How does a small protein grip a surface that mixes greasy side chains, charges of both signs and exposed backbone? Each patch calls for different chemistry, and a binder must supply it all from one fold. The target here is a PAS domain-containing protein from Alphaproteobacteria, and the binder is a 79-residue minibinder.

Target: MKPQRQSENARSFLDTIALTVDPDLRVESPMVALALETWDRLRGARTMPAPADIDAVKLPIRLLPHLLLMDLEYQPAFRLRWRLIGTHITSVVDRDMTGRYWDEIYDARAFEELTVGPLWVIEHRRPVRILGTAHYASKDYIRSESVDMPLSSDGLTVDRILTVTVYDGS

Starting binder: MVLNAEEFEEFLKKARETGDKRKYKVTAYIRKDGEEEFEPVLTNNGYEMGVDDMEEFLRFMKAQVKDDDYEVEFVVEEV

The predicted pose of the binder on its target:
């Protein structure tokens, strides 16, 4: 793929992305369902798994290209940053933007839209399903289904968010 | 540079010993036994990854491919 076309599609995607949260977890994709089941198994009786539970466990390998992992920082200010990004999704979060933190790489509109899931999860400390739509510069329409799943070291403050995302036909 | 898990571990040992402060982009690739091509699965795109973060990523990927159904390789690029 030529760099210029890829750059145009990534920019259009971020300009048009619209996300809606679904707290009822009406999951449609088998991949998203598998992710949610894995998260639930890892937490056991706790409210949320710890980040260490994710680092130490073997995940279903087919989930790896669909994973996103983000770090949350609260002090001295609230910030989000991507730690790992699945290659199924890398066209969405292009490294060409170069900053480590979301506030350094996304404009205000994209930042606000992308945080609807994380903010919900931080408040409720349980998973949320997210439906997304966007348009590429080629005018192709794309839909997504995601689940944001919180991780916490102390069982109260969300430290990381594990996300699984599928796009049309995944 | 393309490194298998053992080579990546040695790279990180050296980087820690020399106090390497450089930042790296790391992409993990896997190949199932019997298949010809490695496929990329995860990257730290957009995150500054120093030695500690790369060691965490290596441990995570080794756990994912443990039990020999898959091989892992890492493409490591200085940022």

Structures and binding changes alike come from a computer model of the interface, not from measurement. Each round mutates the parent, the best design so far, and is compared with it. Mutated residues are always the binder's, and the partners they touch are the target's.

Problem: Binder Leu42, on the third strand, packs against target Leu64. What does Leu42→Glu do?

Solution: Predicted affinity decreases sharply, and no reliable pose emerges. Burying a charge against a greasy surface is probably too costly. The parent stays.

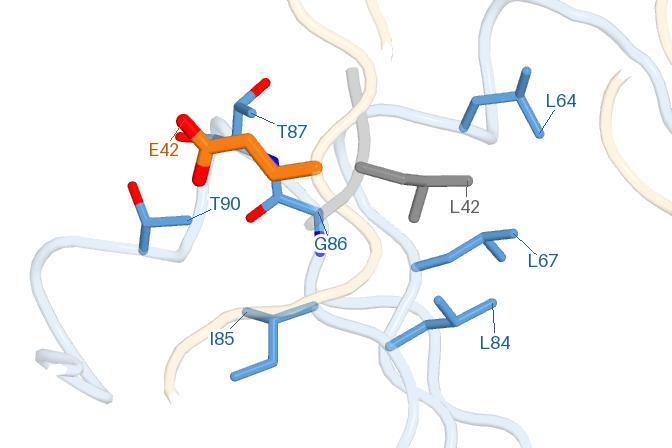
Leu42→Glu overlaid on the parent's pose near target Leu64, Leu67 and Leu84, with the old side chain gray, the new orange and target residues blue. Each close-up shows one of several predicted models, with close polar atoms joined by dashes; the discussion ignores those that don't recur across predictions.

Problem: Loop residue Tyr47 touches Arg81 and Arg83. On the second helix, Glu56 pairs with Arg83 and Arg160, while Gln64 hydrogen-bonds to the Val57 and Leu59 backbone. How does Tyr47→His/Glu56→Asp/Gln64→Lys fare?

Solution: Predicted affinity holds about level, so the parent remains. His47 bonds to Arg81, Asp56 keeps only Arg83, and Lys64 bonds to the backbone of Ile54, Asp55 and Val57. Gains and losses may cancel.

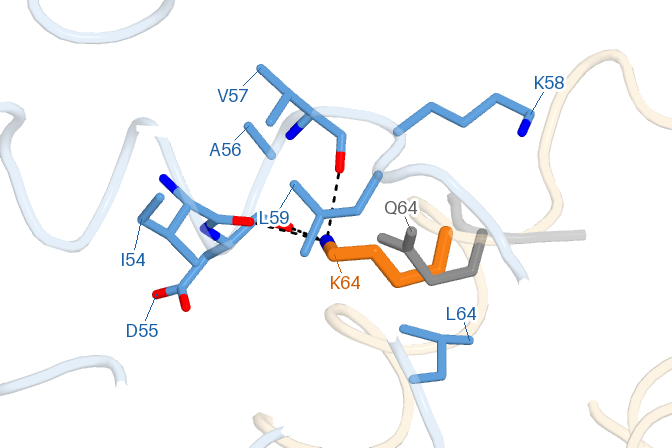
Gln64→Lys beside target Ile54, Asp55, Val57 and Leu59.

Problem: Strand residue Val41 packs on Leu64 and Pro65 and pairs its backbone with Thr87. Helical Asp53 salt-bridges Arg83, and Gln64 holds the target's loop. What follows from Val41→Ala/Asp53→Glu/Gln64→Ser?

Solution: A large decrease in predicted affinity follows, with no dependable pose. Shortening the side chains at 41 and 64 may remove support, though no mutation is isolated.

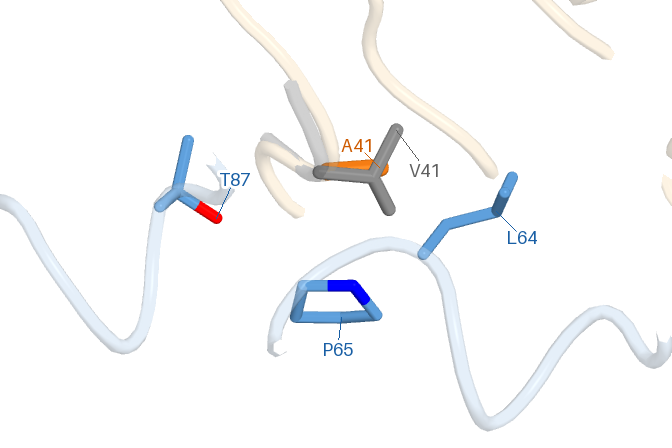
Val41→Ala near target Leu64, Pro65 and Thr87.

Problem: Leu42 touches Leu64, loop residue Glu48 has no steady partner, and helical Phe57 rests on Leu84. What about Leu42→Phe/Glu48→Lys/Phe57→Lys?

Solution: Predicted affinity decreases. Phe42 reaches more of the target, but neither lysine finds a partner, and binder Thr43 loses its backbone pairing with Ile85. The extra packing apparently cannot cover the losses.

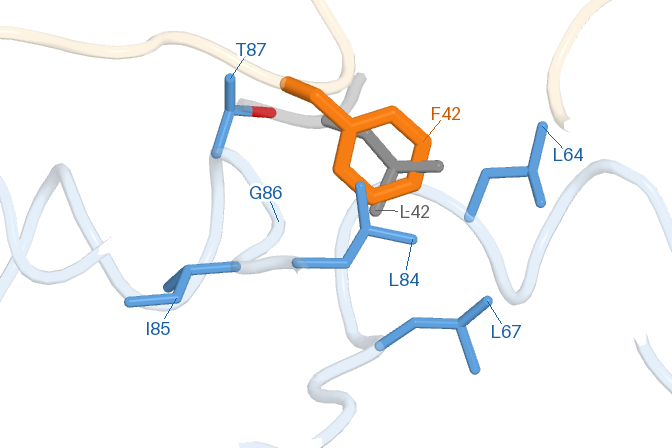
Leu42→Phe among target Leu64, Leu67, Leu84 and Ile85.

Problem: Glu48 makes no lasting contact. Does Glu48→Leu matter?

Solution: Predicted affinity scarcely moves, and the parent is kept. Leu48 only grazes Gly99, probably burying too little surface to count.

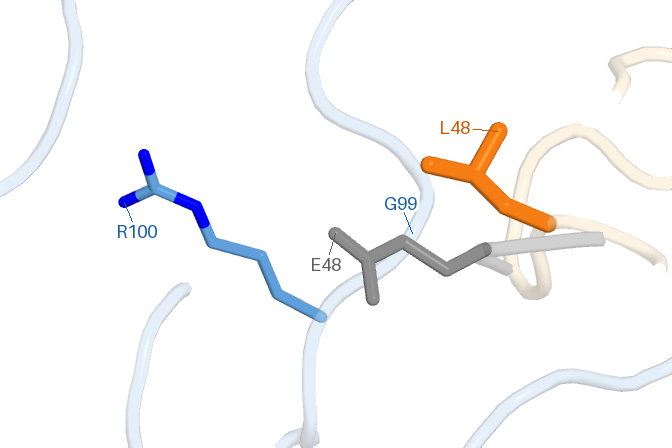
Glu48→Leu near target Gly99 and Arg100.

Problem: Lys25, on the second strand, lies near like-charged Arg95. On the third, Asn45 and Gly46 brush Trp82 and nearby residues. What does Lys25→Ile/Asn45→Asp/Gly46→Asp bring?

Solution: It brings a decrease in predicted affinity. Ile25 has no partner, Asp45 skims Arg95, and Asp46 packs on Met97. Adjacent acids without salt bridges may cost more than the relieved repulsion returns.

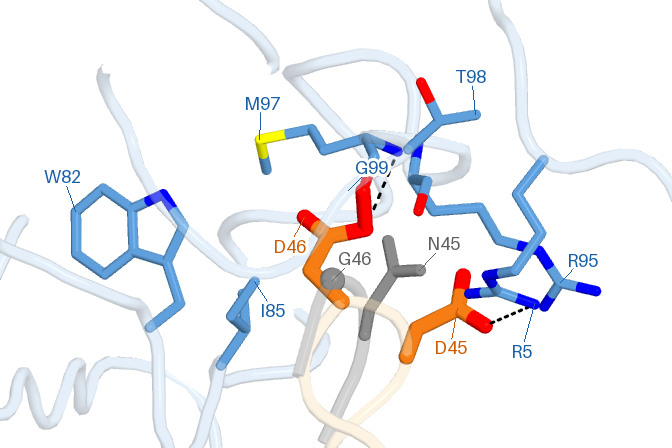
Asn45→Asp/Gly46→Asp near target Trp82, Arg95 and Met97.

Problem: Val41 packs on Leu64 and Pro65, Gly46 lightly meets Trp82, Gly99 and Arg100, and terminal Val79 lacks a partner. How does Val41→Ser/Gly46→Phe/Val79→Gln compare?

Solution: Predicted affinity decreases. Phe46 bonds through its backbone to Thr98, but Ser41 gives up both the packing and the bonds to Thr87, plausibly loosening the strand.

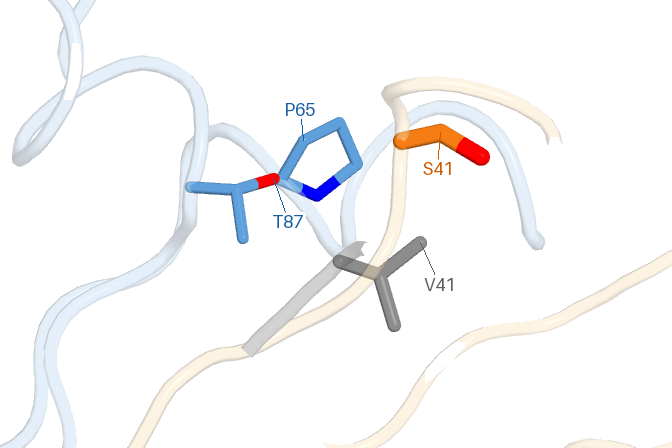
Val41→Ser near target Pro65 and Thr87, with the parent overlaid on the new pose.

Problem: Loop residue Met49 has no steady contact. What happens with Met49→Arg?

Solution: Predicted affinity increases, and this becomes the parent. Arg49 sits near like-charged Arg83 and Arg160, which does not explain the gain. The benefit may be indirect: binder Lys25 now salt-bridges Asp96, and Thr43 and Asn45 engage target Thr98.

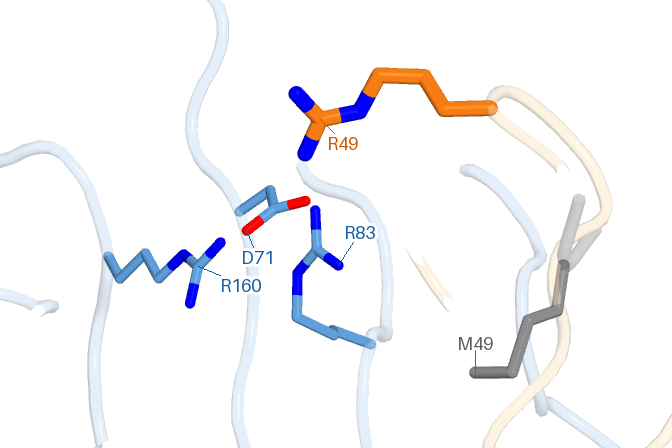
Met49→Arg near target Asp71, Arg83 and Arg160, with the previous binder overlaid on the new pose.

Problem: Arg49 neighbours Arg83 and Arg160, Gln64 bonds to the Val57–Leu59 backbone, and loop residue Asp68 pairs with Lys58. Where does Arg49→Lys/Gln64→Tyr/Asp68→Lys lead?

Solution: Predicted affinity decreases. Lys49 pairs with Glu73, Tyr64 shifts toward Ile61, and Lys68 meets Val57. However, salt bridges to target Lys58, Asp96 and Arg81 disappear, which may outweigh these additions.

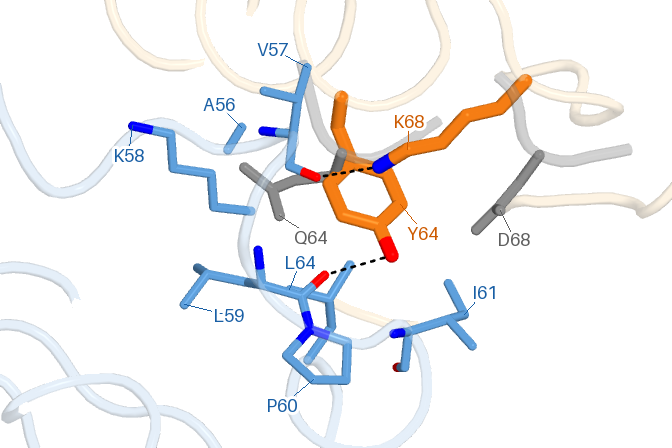
Gln64→Tyr/Asp68→Lys along target Val57, Lys58, Leu59 and Ile61.

Problem: Lys25 pairs with Asp96, Glu48 now engages Arg81 and Tyr101, and Gln64 holds the loop backbone. What is the effect of Lys25→Arg/Glu48→Asp/Gln64→Asp?

Solution: Predicted affinity decreases steeply. The salt bridges survive, but Asp48 loses Tyr101 and Asp64 loses Val57. Aspartate's side chain normally cannot donate hydrogen bonds, so it probably suits backbone carbonyls poorly.

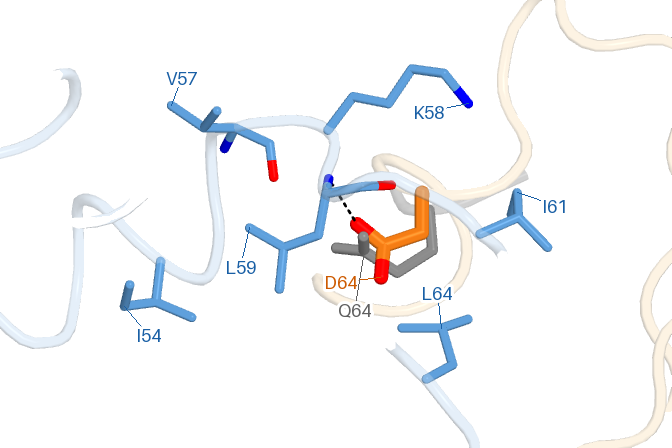
Gln64→Asp beside target Val57, Lys58, Leu59 and Leu64.

Problem: Leu42 packs on Leu64 and Leu67, Asn45 bonds to Thr98, and Glu48 engages Arg81 and Tyr101. How does Leu42→Met/Asn45→Ser/Glu48→Leu perform?

Solution: The result is a decrease in predicted affinity. Met42 adds Leu84 and Gly86, and Ser45 bonds to Asp96 and Thr98, but Leu48 has no partner. Unlike in round five, Glu48 has contacts to lose, which may contribute.

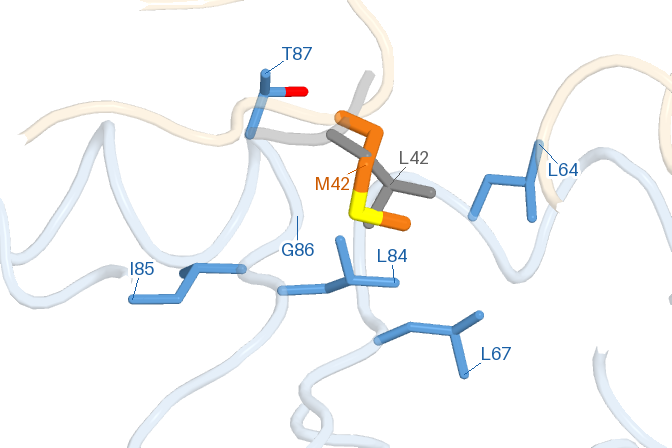
Leu42→Met among target Leu64, Leu67, Leu84 and Gly86.

Problem: Leu42 rests on Leu64 and Leu67, helical Met61 brushes Leu64, and Gln64 bonds to the loop. What comes of Leu42→Phe/Met61→Phe/Gln64→Ser?

Solution: Predicted affinity decreases greatly. Both rings pack on target Leu64, yet Ser64 loses Val57 and Leu59. As in round four, Thr43 unpairs from Ile85, suggesting that a ring at 42 props the strands apart.

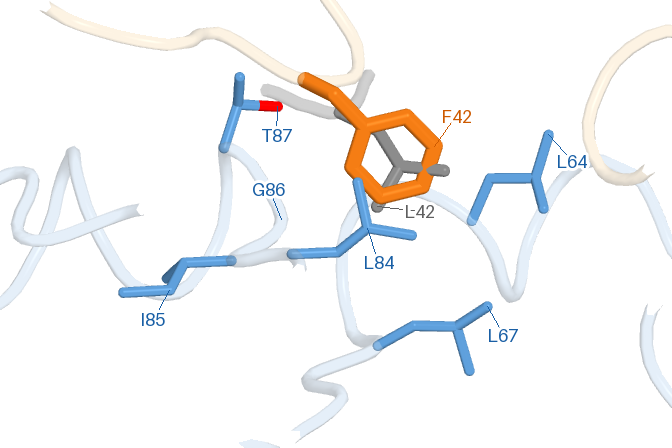
Leu42→Phe among target Leu64, Leu67, Leu84 and Gly86.

Problem: In this parent, Tyr47 only skims Gly99. What does Tyr47→Pro change?

Solution: Predicted affinity is essentially unchanged, and the parent stands. Pro47 has no steady partner and binder Glu48 loses its bond to Tyr101, so both contacts seem dispensable.

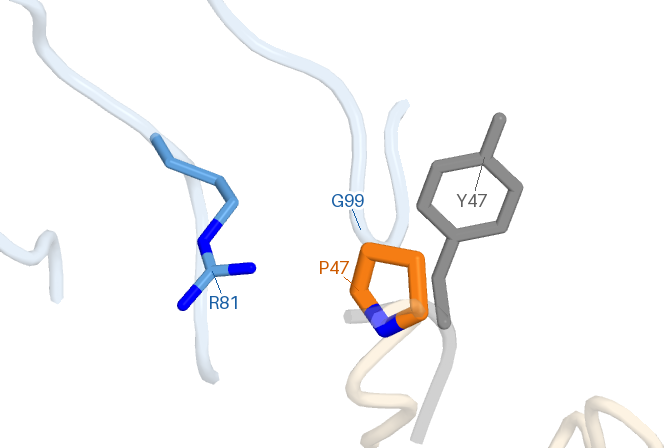
Tyr47→Pro near target Arg81 and Gly99.

Problem: Along the third strand, Thr43 pairs with Ile85, Asn44 bonds to the Arg83 backbone and packs on Leu84, and Asn45 bonds to Thr98. How does Thr43→Ser/Asn44→Ala/Asn45→Gly fare?

Solution: Predicted affinity increases, and all three mutations are carried forward. Ser43 retains the pairing, Ala44 touches only lightly, and Gly45 bonds through its backbone to Arg81, while binder Glu48 releases Arg81 and Tyr101. Smaller side chains may let the strand settle better, though the credit cannot be divided.

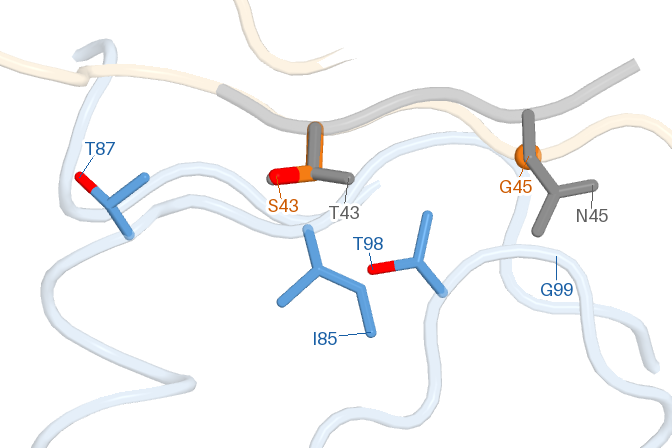
Thr43→Ser/Asn45→Gly near target Ile85, Thr87, Thr98 and Gly99.

Problem: Lys25 pairs with Asp96, Ser43 meets Ile85 and Thr98, and Glu56 bridges Arg83 and Arg160. What does Lys25→Glu/Ser43→Asp/Glu56→Lys do?

Solution: Predicted affinity decreases. Glu25 and Asp43 both pair with Arg95, but Glu25 also faces Asp96, and Lys56 confronts Arg83 and Arg160. Turning attractions into repulsions is the likely cost.

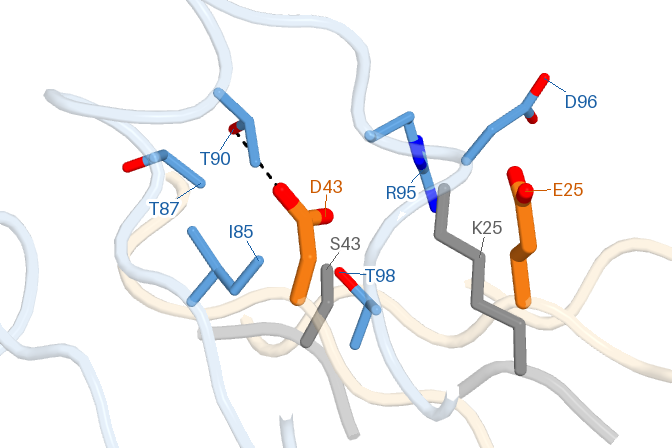
Lys25→Glu/Ser43→Asp near target Thr90, Arg95 and Asp96.

Problem: Helical Phe60 packs on Leu59, Leu64 and Leu67, Gln64 bonds to the loop, and Lys66, beyond the helix, grazes Lys58. What about Phe60→Glu/Gln64→Arg/Lys66→Gly?

Solution: Here predicted affinity decreases. Glu60 abandons the leucines and lies by like-charged Asp55, Arg64 packs without the backbone bonds, and Gly66 has no partner. Lost nonpolar packing and hydrogen bonds could both matter.

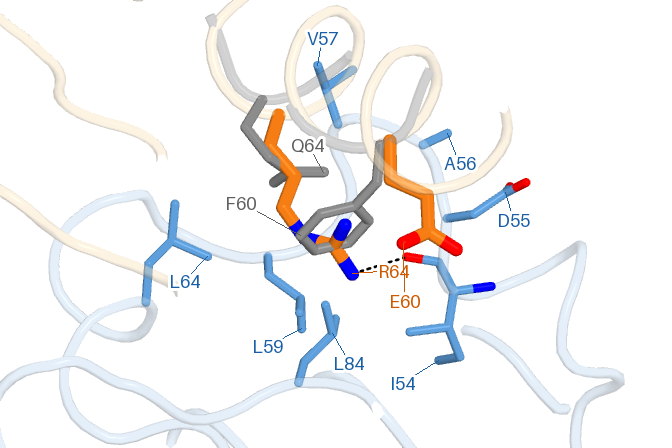
Phe60→Glu/Gln64→Arg near target Asp55, Val57, Leu59 and Leu64.

Problem: Ala44 brushes Arg83, Leu84 and Thr98, Phe60 covers the leucines, and helical Ala63 skims Asp55 and Lys58. What follows from Ala44→Tyr/Phe60→Arg/Ala63→Gly?

Solution: Predicted affinity decreases. Tyr44 engages Arg83 and Leu84, Arg60 salt-bridges Asp55, and Gly63 has no partner. Binder Asp53 loses Arg81 and Glu56 loses Arg83. Neither charge tried at 60 packs on the leucines, suggesting that the position needs nonpolar bulk.

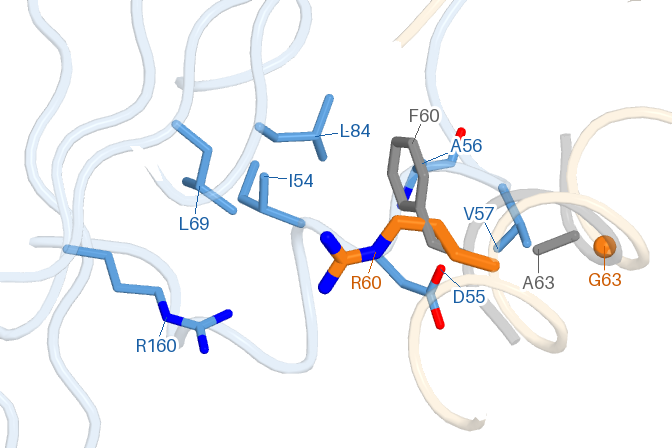
Phe60→Arg/Ala63→Gly near target Ile54, Asp55 and Val57.

The best design comes from round fourteen. It carries Thr43→Ser/Asn44→Ala/Asn45→Gly/Met49→Arg, and its predicted affinity is far above the start's, with a confidently modelled interface.

Final binder: MVLNAEEFEEFLKKARETGDKRKYKVTAYIRKDGEEEFEPVLSAGGYERGVDDMEEFLRFMKAQVKDDDYEVEFVVEEV

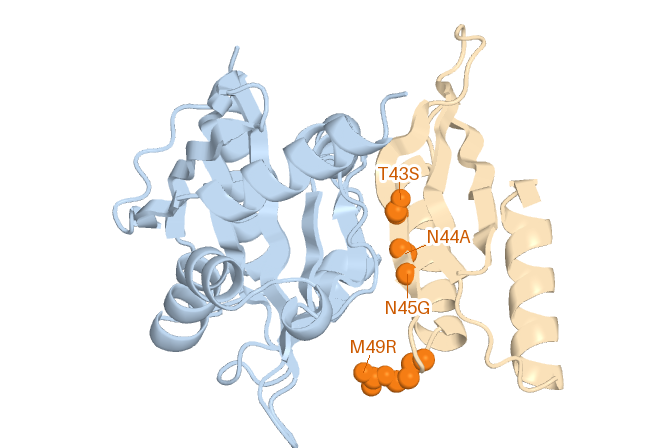
The final complex, with the target pale blue, the binder pale orange and side chains that differ from the start as orange spheres.

What does this target want? The predictions favor a binder strand that pairs with target Ile85 and Thr87, carrying valine at 41, leucine at 42 and small residues at 43 to 45. They favor nonpolar cover too: binder Phe60 over the target's leucines, Phe57 on Leu84, and Ile30 and Tyr70 on Ile61, although those last two binder positions are untested.

Around this core, the favored binder has acids at 53 and 56 facing target Arg81, Arg83 and Arg160, Lys25 facing Asp96, and Asp68 facing Lys58. Position 64 appears to need a hydrogen-bond donor, such as glutamine, that reaches the target's Val57 backbone. Arg49 helps for unclear reasons, while position 47 is tolerant.

The predictions argue most directly against an acid at 42. With less certainty, since these mutations come in groups, they also disfavor a ring at 42, shrinking 41 or 64, a charge at 60, and reversing charges that already have partners.